# A minibinder on the strands of an EF-hand domain-containing protein

We start with a helical minibinder of 67 residues, lying across the strands of its target, an EF-hand domain-containing protein from a Deltaproteobacteria bacterium.

The target: MSIIDLTNMAMEDTFEATILPKGEEAKLRLINIVTGTDKNNEAYMMPFFESVDDPYCKEFGDYLPLPNSDMSPKKLNDSKNRINSFLAAFDIDGSKEIVIEEVRGNEGWAILGIGTDQSDQPVNKISRYSSGQ

The starting design: QSPEEDERDADLMIEMYLLLRDMALQGVRKADVKAVGDALEAKHDLLASAPIMKGLTDEGVFAPGDQ

In silico complex, binder last:
């Protein structure tokens, strides 16, 4: 006879993933940066983050189109400003080639928002990167 | 393409990474994670899943020797 015994496993001691508050600064750790090209062959990077202070917080990311000559002047400026803010927040030197494995684990601050995923569940997003902590 | 469609596409790419990463962290073999990525790419008309698979491999979330 096979049995399953859960009596010593504290099965009611569970938790749900945390979503950090909208509009507040949060300390983040950079998990990874993914780079690629979109369906129009335009380059992007996607940094991904975890909360330094809340291990139960769901990971989340950002999507950063890289500057290119086809962008309008406003779009180009917005791209550069958001990227520069990201690099500064996470102590990444943008004046030379960025080696992703060397910057994994870097910490930085950002103001967070809350969006919804494709399952209509809440997920944090980057409202803006913080300029100094 | 409209700003709303661009934001939706970006959100889908972010969600794809997080889904495939969760699978890898749970011990799903790299080939099976890639198969899911390829299926999502085909179903949603997303760009290639290859950048995500490279990023996950470089992060080190797959078991040693998993090709």
């Amino acid at each position: 006879m096979s049995i399953i015994d859960l009596t010593n496993m504290a099965m009611e001691d569970t938790f749900e993933a945390t979503i950090l508050p909208k509009g507040e600064e949060a300390k983040l750790r950079l998990i990874n940066i993914v780079t690629g090209t979109d369906k129009n062959n335009e380059a992007y990077m996607m940094p991904f983050f975890e909360s330094v202070d809340d291990p139960y917080c769901k990971e989340f990311g950002d999507y950063l189109p890289l500057p290119n000559s086809d962008m309008s002047p406003k779009k180009l400026n917005d791209s550069k400003n958001r990227i520069n803010s990201f690099l500064a927040a996470f102590d990444i030197d943008g004046s030379k080639e960025i080696v992703i494995e060397e910057v994994r684990g870097n910490e930085g601050w950002a103001i967070l928002g809350i969006g919804t995923d494709q399952s209509d569940q809440p997920v944090n997003k980057i409202s803006r990167y913080s300029s100094g902590q | 393409q409209s700003p709303e469609e661009d934001e939706r596409d970006a959100d889908l790419m972010i969600e794809m990474y997080l889904l495939l990463r969760d699978m890898a962290l749970q011990g799903v073999r790299k080939a099976d994670v890639k198969a899911v990525g390829d299926a999502l790419e085909a179903k949603h008309d997303l760009l290639a899943s290859a950048p995500i698979m490279k990023g996950l491999t470089d992060e080190g979330v797959f078991a040693p020797g998993d090709q």

The binder's helix 1 makes most of the contacts. Its M13 rests on target Y44 and M46, I14 on target F48, G61 and D62, and L18 on target F48 and E59. Its Y17 hydrogen-bonds to target N32, and E15 to the backbone of target Q118. From helix 3, binder G55 and E59 also meet target N32. Notice that each chain has its own E59.

Every structure here comes from a model, and every effect on binding is computed from those structures, not measured. We build each mutant on the best design so far, the reference, and compare it with that design. Swaps always refer to the binder.

## The patch around target F48 and V34

We begin with I14F/L47K, which comes out behind in the prediction. The ring at binder 14 keeps isoleucine's partners and adds target M46, but binder L18 loses target F48. In the binder's loop, L47 only grazes target K39, whereas lysine hydrogen-bonds to target T37 and N41. The added contacts do not pay off, and we cannot tell which swap is responsible.

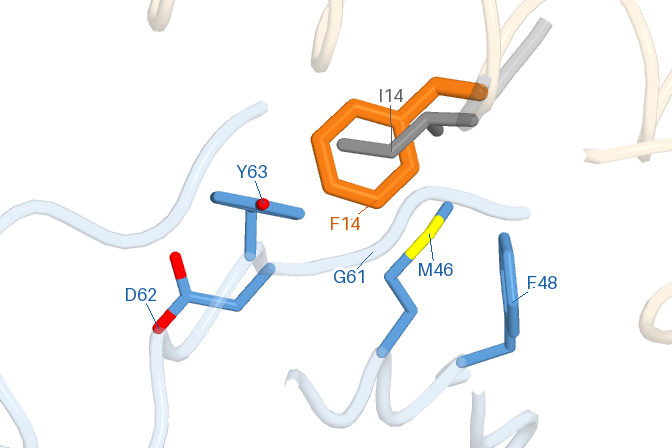
I14F beside target M46, F48 and G61, with the old side chain gray, the new one orange and target residues blue. Here and below, any dashes link polar atoms that lie close in one sampled model; only those that persist from model to model count as bonds in the text.

Y17L/L56Q is a large predicted loss. The model cannot place this mutant reliably, so we have no new contacts to read. Leucine lacks both the hydroxyl that bonds to target N32 and the ring that covers target V34 and F48. That is a plausible cause, though binder L56, with no stable target contact, may matter to the binder's own fold.

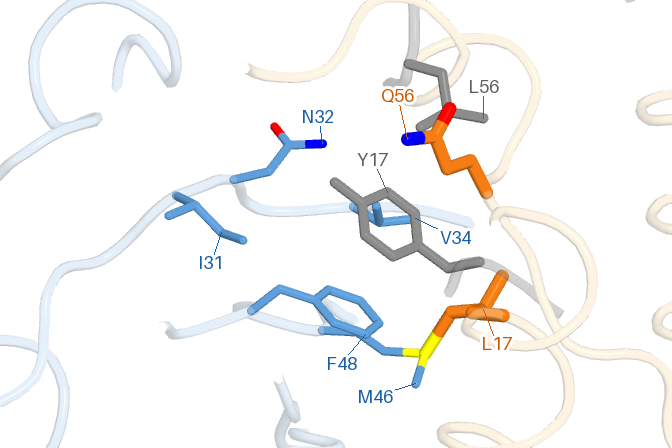
Y17L/L56Q with target N32, V34 and F48.

With I52G, the design is less likely to bind, by the model. Either residue only brushes target V34, yet the binder shifts, gaining salt bridges to target K39 and K125 while its E15 and G55 lose their hydrogen bonds. Glycine may loosen helix 3.

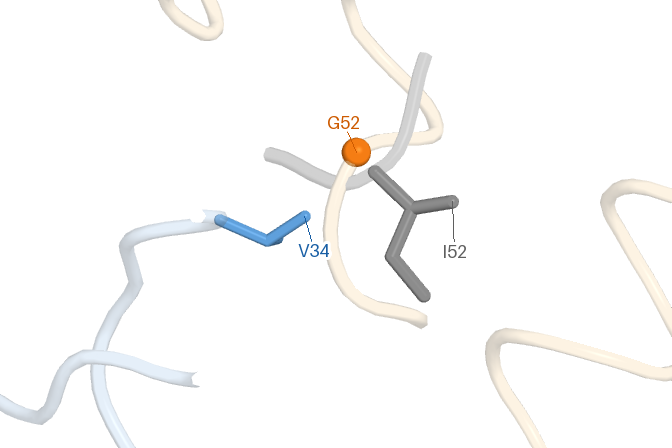
I52G next to target V34.

I14Y/E15Q falls far behind in the prediction. No dependable arrangement emerges. Tyrosine may be too bulky where isoleucine lies against target G61, but the mutant also removes a charge beside target D117 and Q118, and we cannot separate the effects.

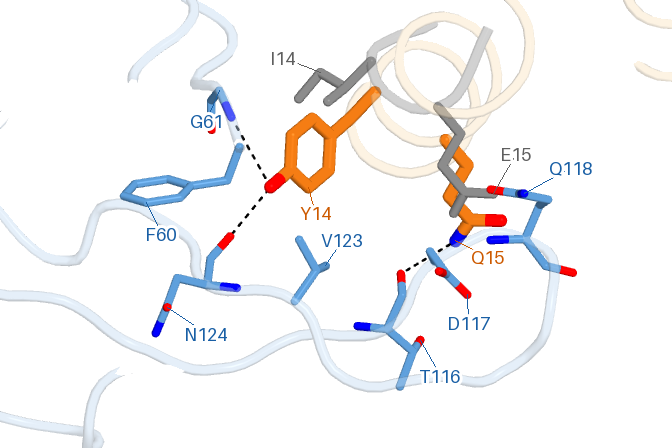
I14Y/E15Q with target F60, G61, D117 and Q118.

For D9S/Y17F, we get a predicted loss. Binder position 9 has no steady partner before or after. Phenylalanine still covers target V34 and F48 and adds target M46, but cannot hydrogen-bond to target N32. This suggests the hydroxyl is useful, although the swap at 9 and the loss of binder E15's backbone bond to the target may contribute.

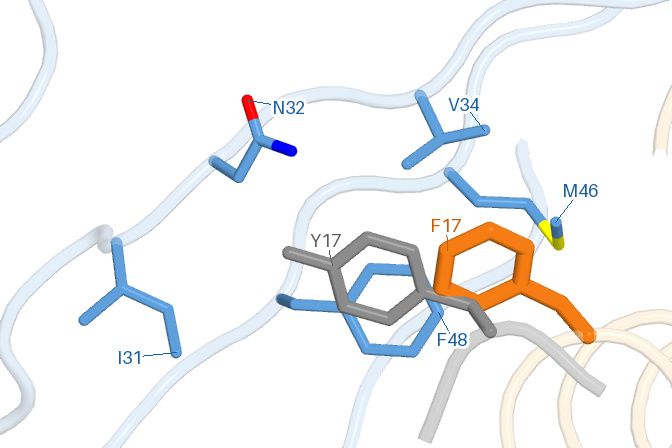
Y17F among target N32, V34, M46 and F48.

L18V comes out far ahead in the prediction and becomes the reference. The shorter valine stays on target F48 and lets go of target E59. Elsewhere, binder D11 and D45 form salt bridges with target K125 and K39, respectively. Perhaps the binder settles differently, since the local contacts alone do not explain so large a change.

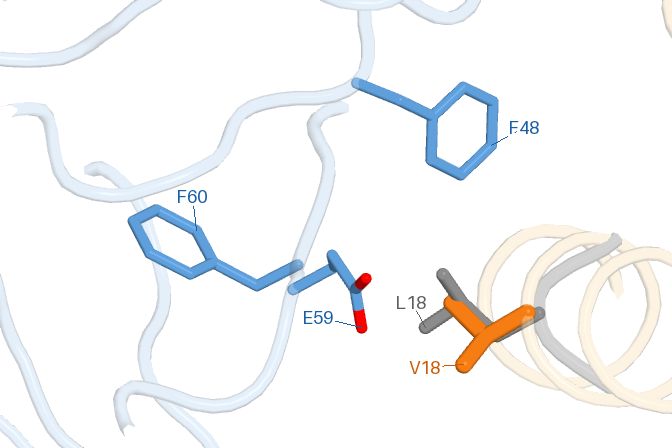
L18V beside target F48, E59 and F60.

## The polar rim

D6R/L12R is more likely to bind, by the model, and we carry both swaps forward. Where binder D6 hardly reaches target N40, arginine lies against it and forms a salt bridge with target E42, despite the positive target K75 nearby. Binder R12 keeps leucine's contact with target Q118 and adds a hydrogen bond. Long polar side chains seem to suit this rim, even though binder E7 and D11 lose their bridges to target K125. Either swap could account for the gain.

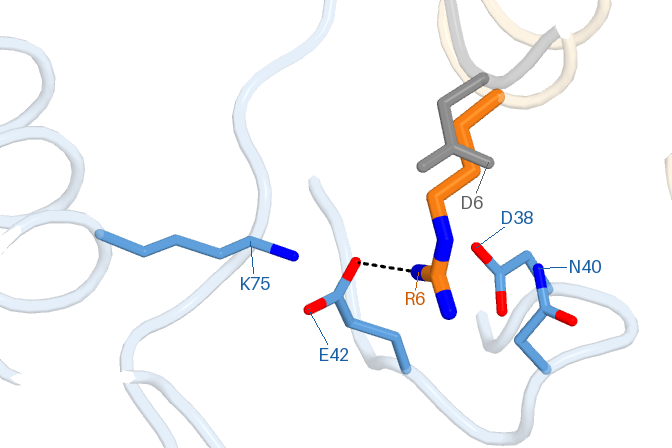
D6R with target N40, E42 and K75.

L47N leaves the prediction about level, so we keep leucine. Both side chains rest on target D38 and K39, and asparagine adds a hydrogen bond to the backbone of target T37. Such a bond may only repay the cost of pulling the amide away from water.

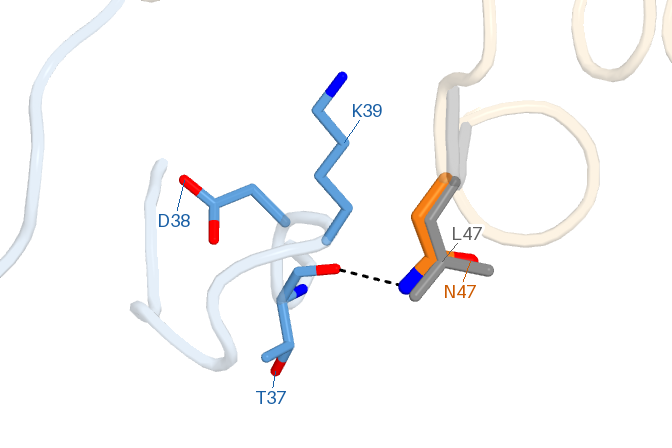
L47N alongside target T37, D38 and K39.

## Helix 3 and the middle of helix 1

L56Q/E59A brings a large predicted loss. In the reference, binder L56 skims target N32 and binder E59 hydrogen-bonds to it, while the mutant finds no convincing position. Both mutants containing L56Q behave this way, which hints at a structural role for the leucine, though neither isolates it.

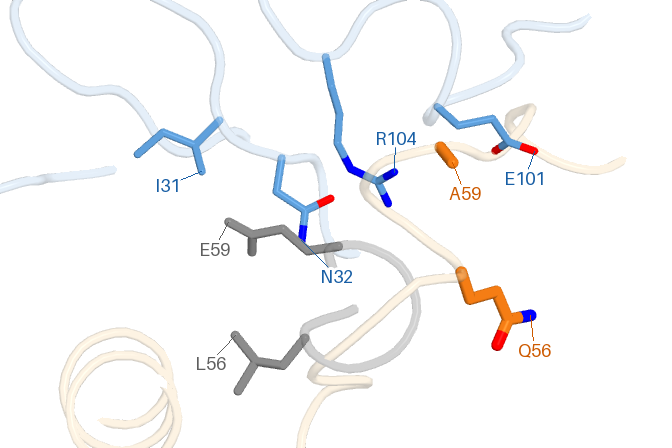
L56Q/E59A laid onto the reference's pose, with target I31, N32 and R104.

E15D/E59R roughly ties in the prediction, and the reference stands. Aspartate preserves the contacts with target D117 and Q118, including the backbone hydrogen bond. Arginine rests on target I31 and N32 without glutamate's hydrogen bond, and binder D58 loses its bond to target R104. Unless the swaps offset each other, both positions have some latitude.

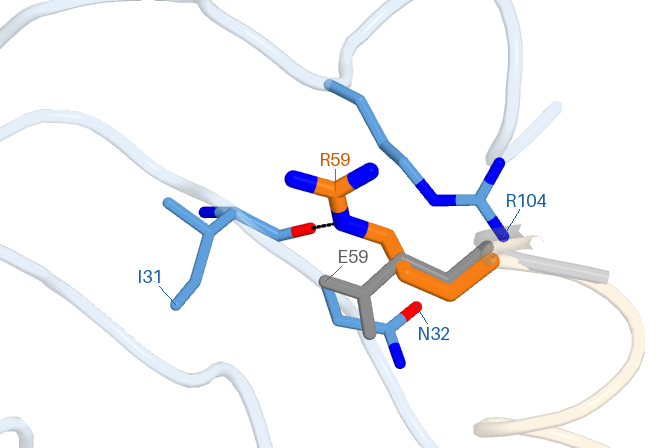
E59R near target I31, N32 and R104.

I14E/E15D is much less likely to bind, by the model. Its placement is too uncertain to show contacts. We have just seen E15D tolerated in another pairing, so suspicion falls on I14E, which would bury a negative charge between the target's hydrophobic F48 and acidic D62.

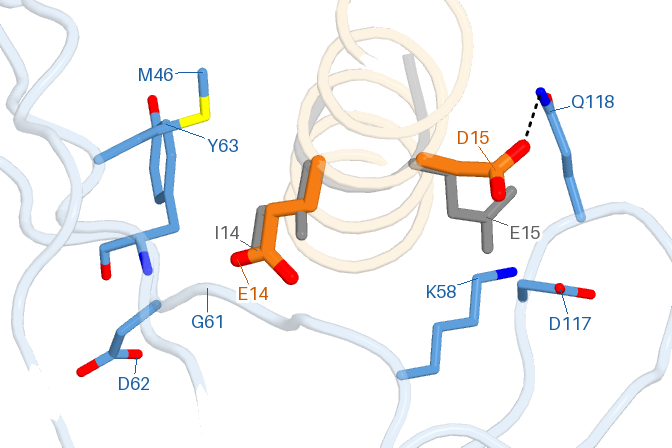
I14E/E15D with target G61, D62, D117 and Q118.

Now take I14F alone: a large predicted loss. The ring adds target M46 and Y63 to isoleucine's partners, but binder V18 comes off target F48, binder L47 off target D38, and binder E59 no longer rests on target N32. We can infer that extra bulk at this central spot disturbs the fit around it.

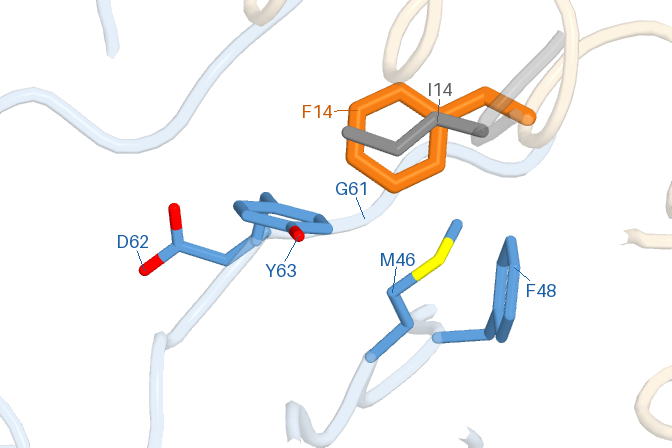
I14F among target M46, F48, G61, D62 and Y63.

P51K/E59K lands far behind in the prediction. Binder K51 keeps proline's contact with target G36 and hydrogen-bonds to target T37, while binder K59 scarcely meets target N32. Farther away, binder R6 loses target N40 and E42, and binder R12 stops resting on target Q118. Changes in helix 3 appear to spread to helix 1, though we cannot assign them to either lysine.

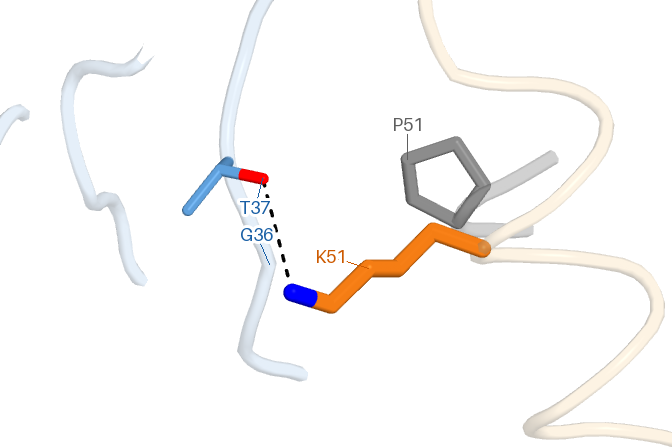
P51K beside target G36 and T37, with the old binder laid onto the new pose.

V18L/E59A gives a predicted gain and becomes the reference. The restored leucine reaches target E59 and F60 as well as F48. Alanine gives up target N32 and sits against target R104, while binder I52 now meets target M46. Remember that valine beats leucine in the starting design. Either the preference at 18 depends on the rest of the binder, or alanine more than covers the cost of going back.

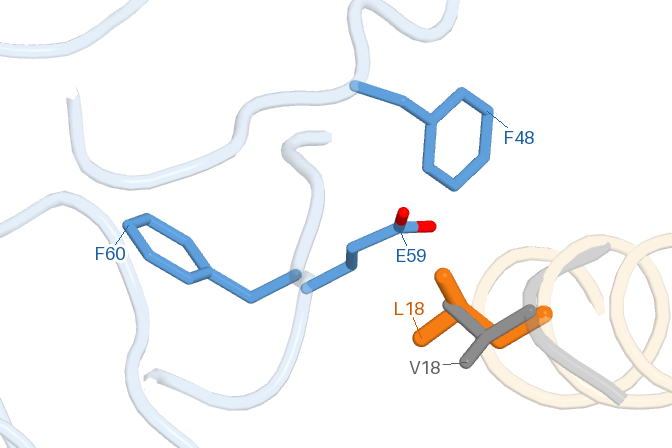
V18L beside target F48, E59 and F60.

## The edges near target E42 and N32

R6Q makes little predicted difference, and arginine stays. Glutamine loses target N40 and the salt bridge to target E42, but also removes the like charge near target K75, so the effects may cancel. The earlier gain from D6R/L12R therefore need not come from that bridge.

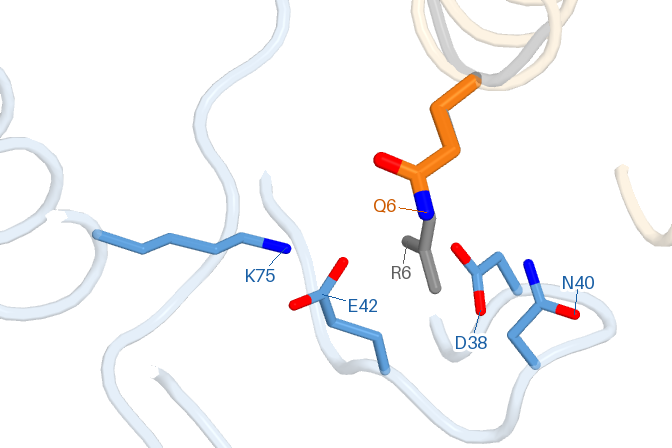
R6Q with target N40, E42 and K75.

G55N/D58E comes out behind in the prediction and is dropped. Asparagine bonds to target N32, as glycine's backbone does, and adds contacts with target I33 and V34. But the backbone bond from binder 58 to target R104 disappears, binder L18 leaves target F60, and binder I52 leaves target M46. A side chain at 55 may keep helix 3 from lying close, although D58E could also be responsible.

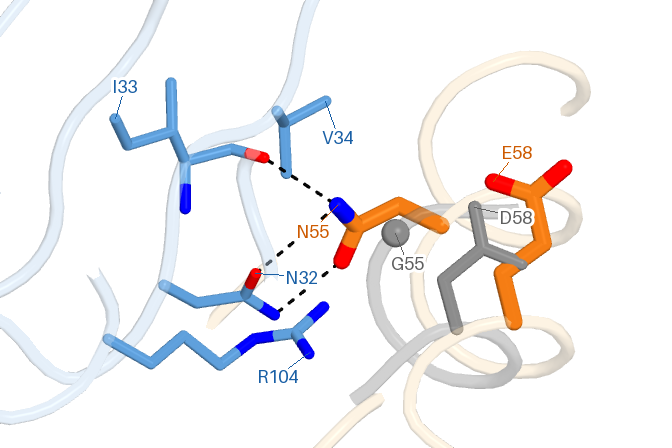
G55N/D58E with target N32, I33, V34 and R104.

## The whole interface

The best design carries D6R/L12R/E59A, with leucine back at 18. By the model, it is far more likely to bind than the start, and its interface is predicted with confidence.

Its sequence: QSPEERERDADRMIEMYLLLRDMALQGVRKADVKAVGDALEAKHDLLASAPIMKGLTDAGVFAPGDQ

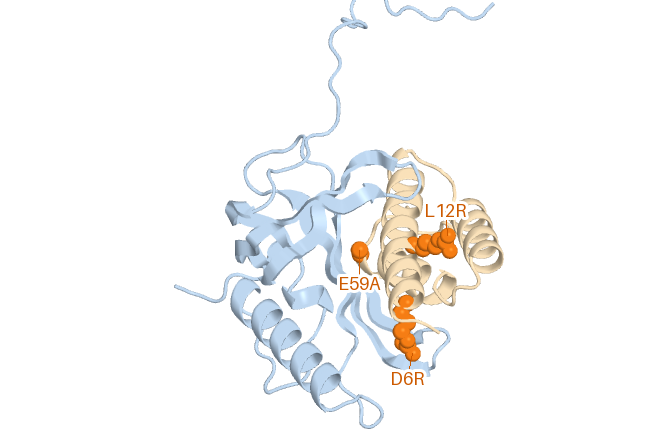
The final complex, with the target pale blue, the binder pale orange and the side chains from D6R/L12R/E59A as orange spheres.

So what does this target want? The predictions favor a helix that surrounds target F48 with isoleucine at 14, tyrosine at 17, whose hydroxyl reaches target N32, and an aliphatic residue at 18, valine or leucine according to context. Binder M13 and R21, which pairs with target E59, flank that core but remain untested.

At the rim, they favor long polar residues at binder 6 and 12, taken together, and accept either acid at 15. On helix 3, they favor keeping I52 and probably G55 and L56, while position 59 can do without a hydrogen bond.

Above all, the predictions argue against an aromatic ring, and probably a negative charge, at binder 14. Be wary, too, of swaps that add contacts locally while breaking them elsewhere.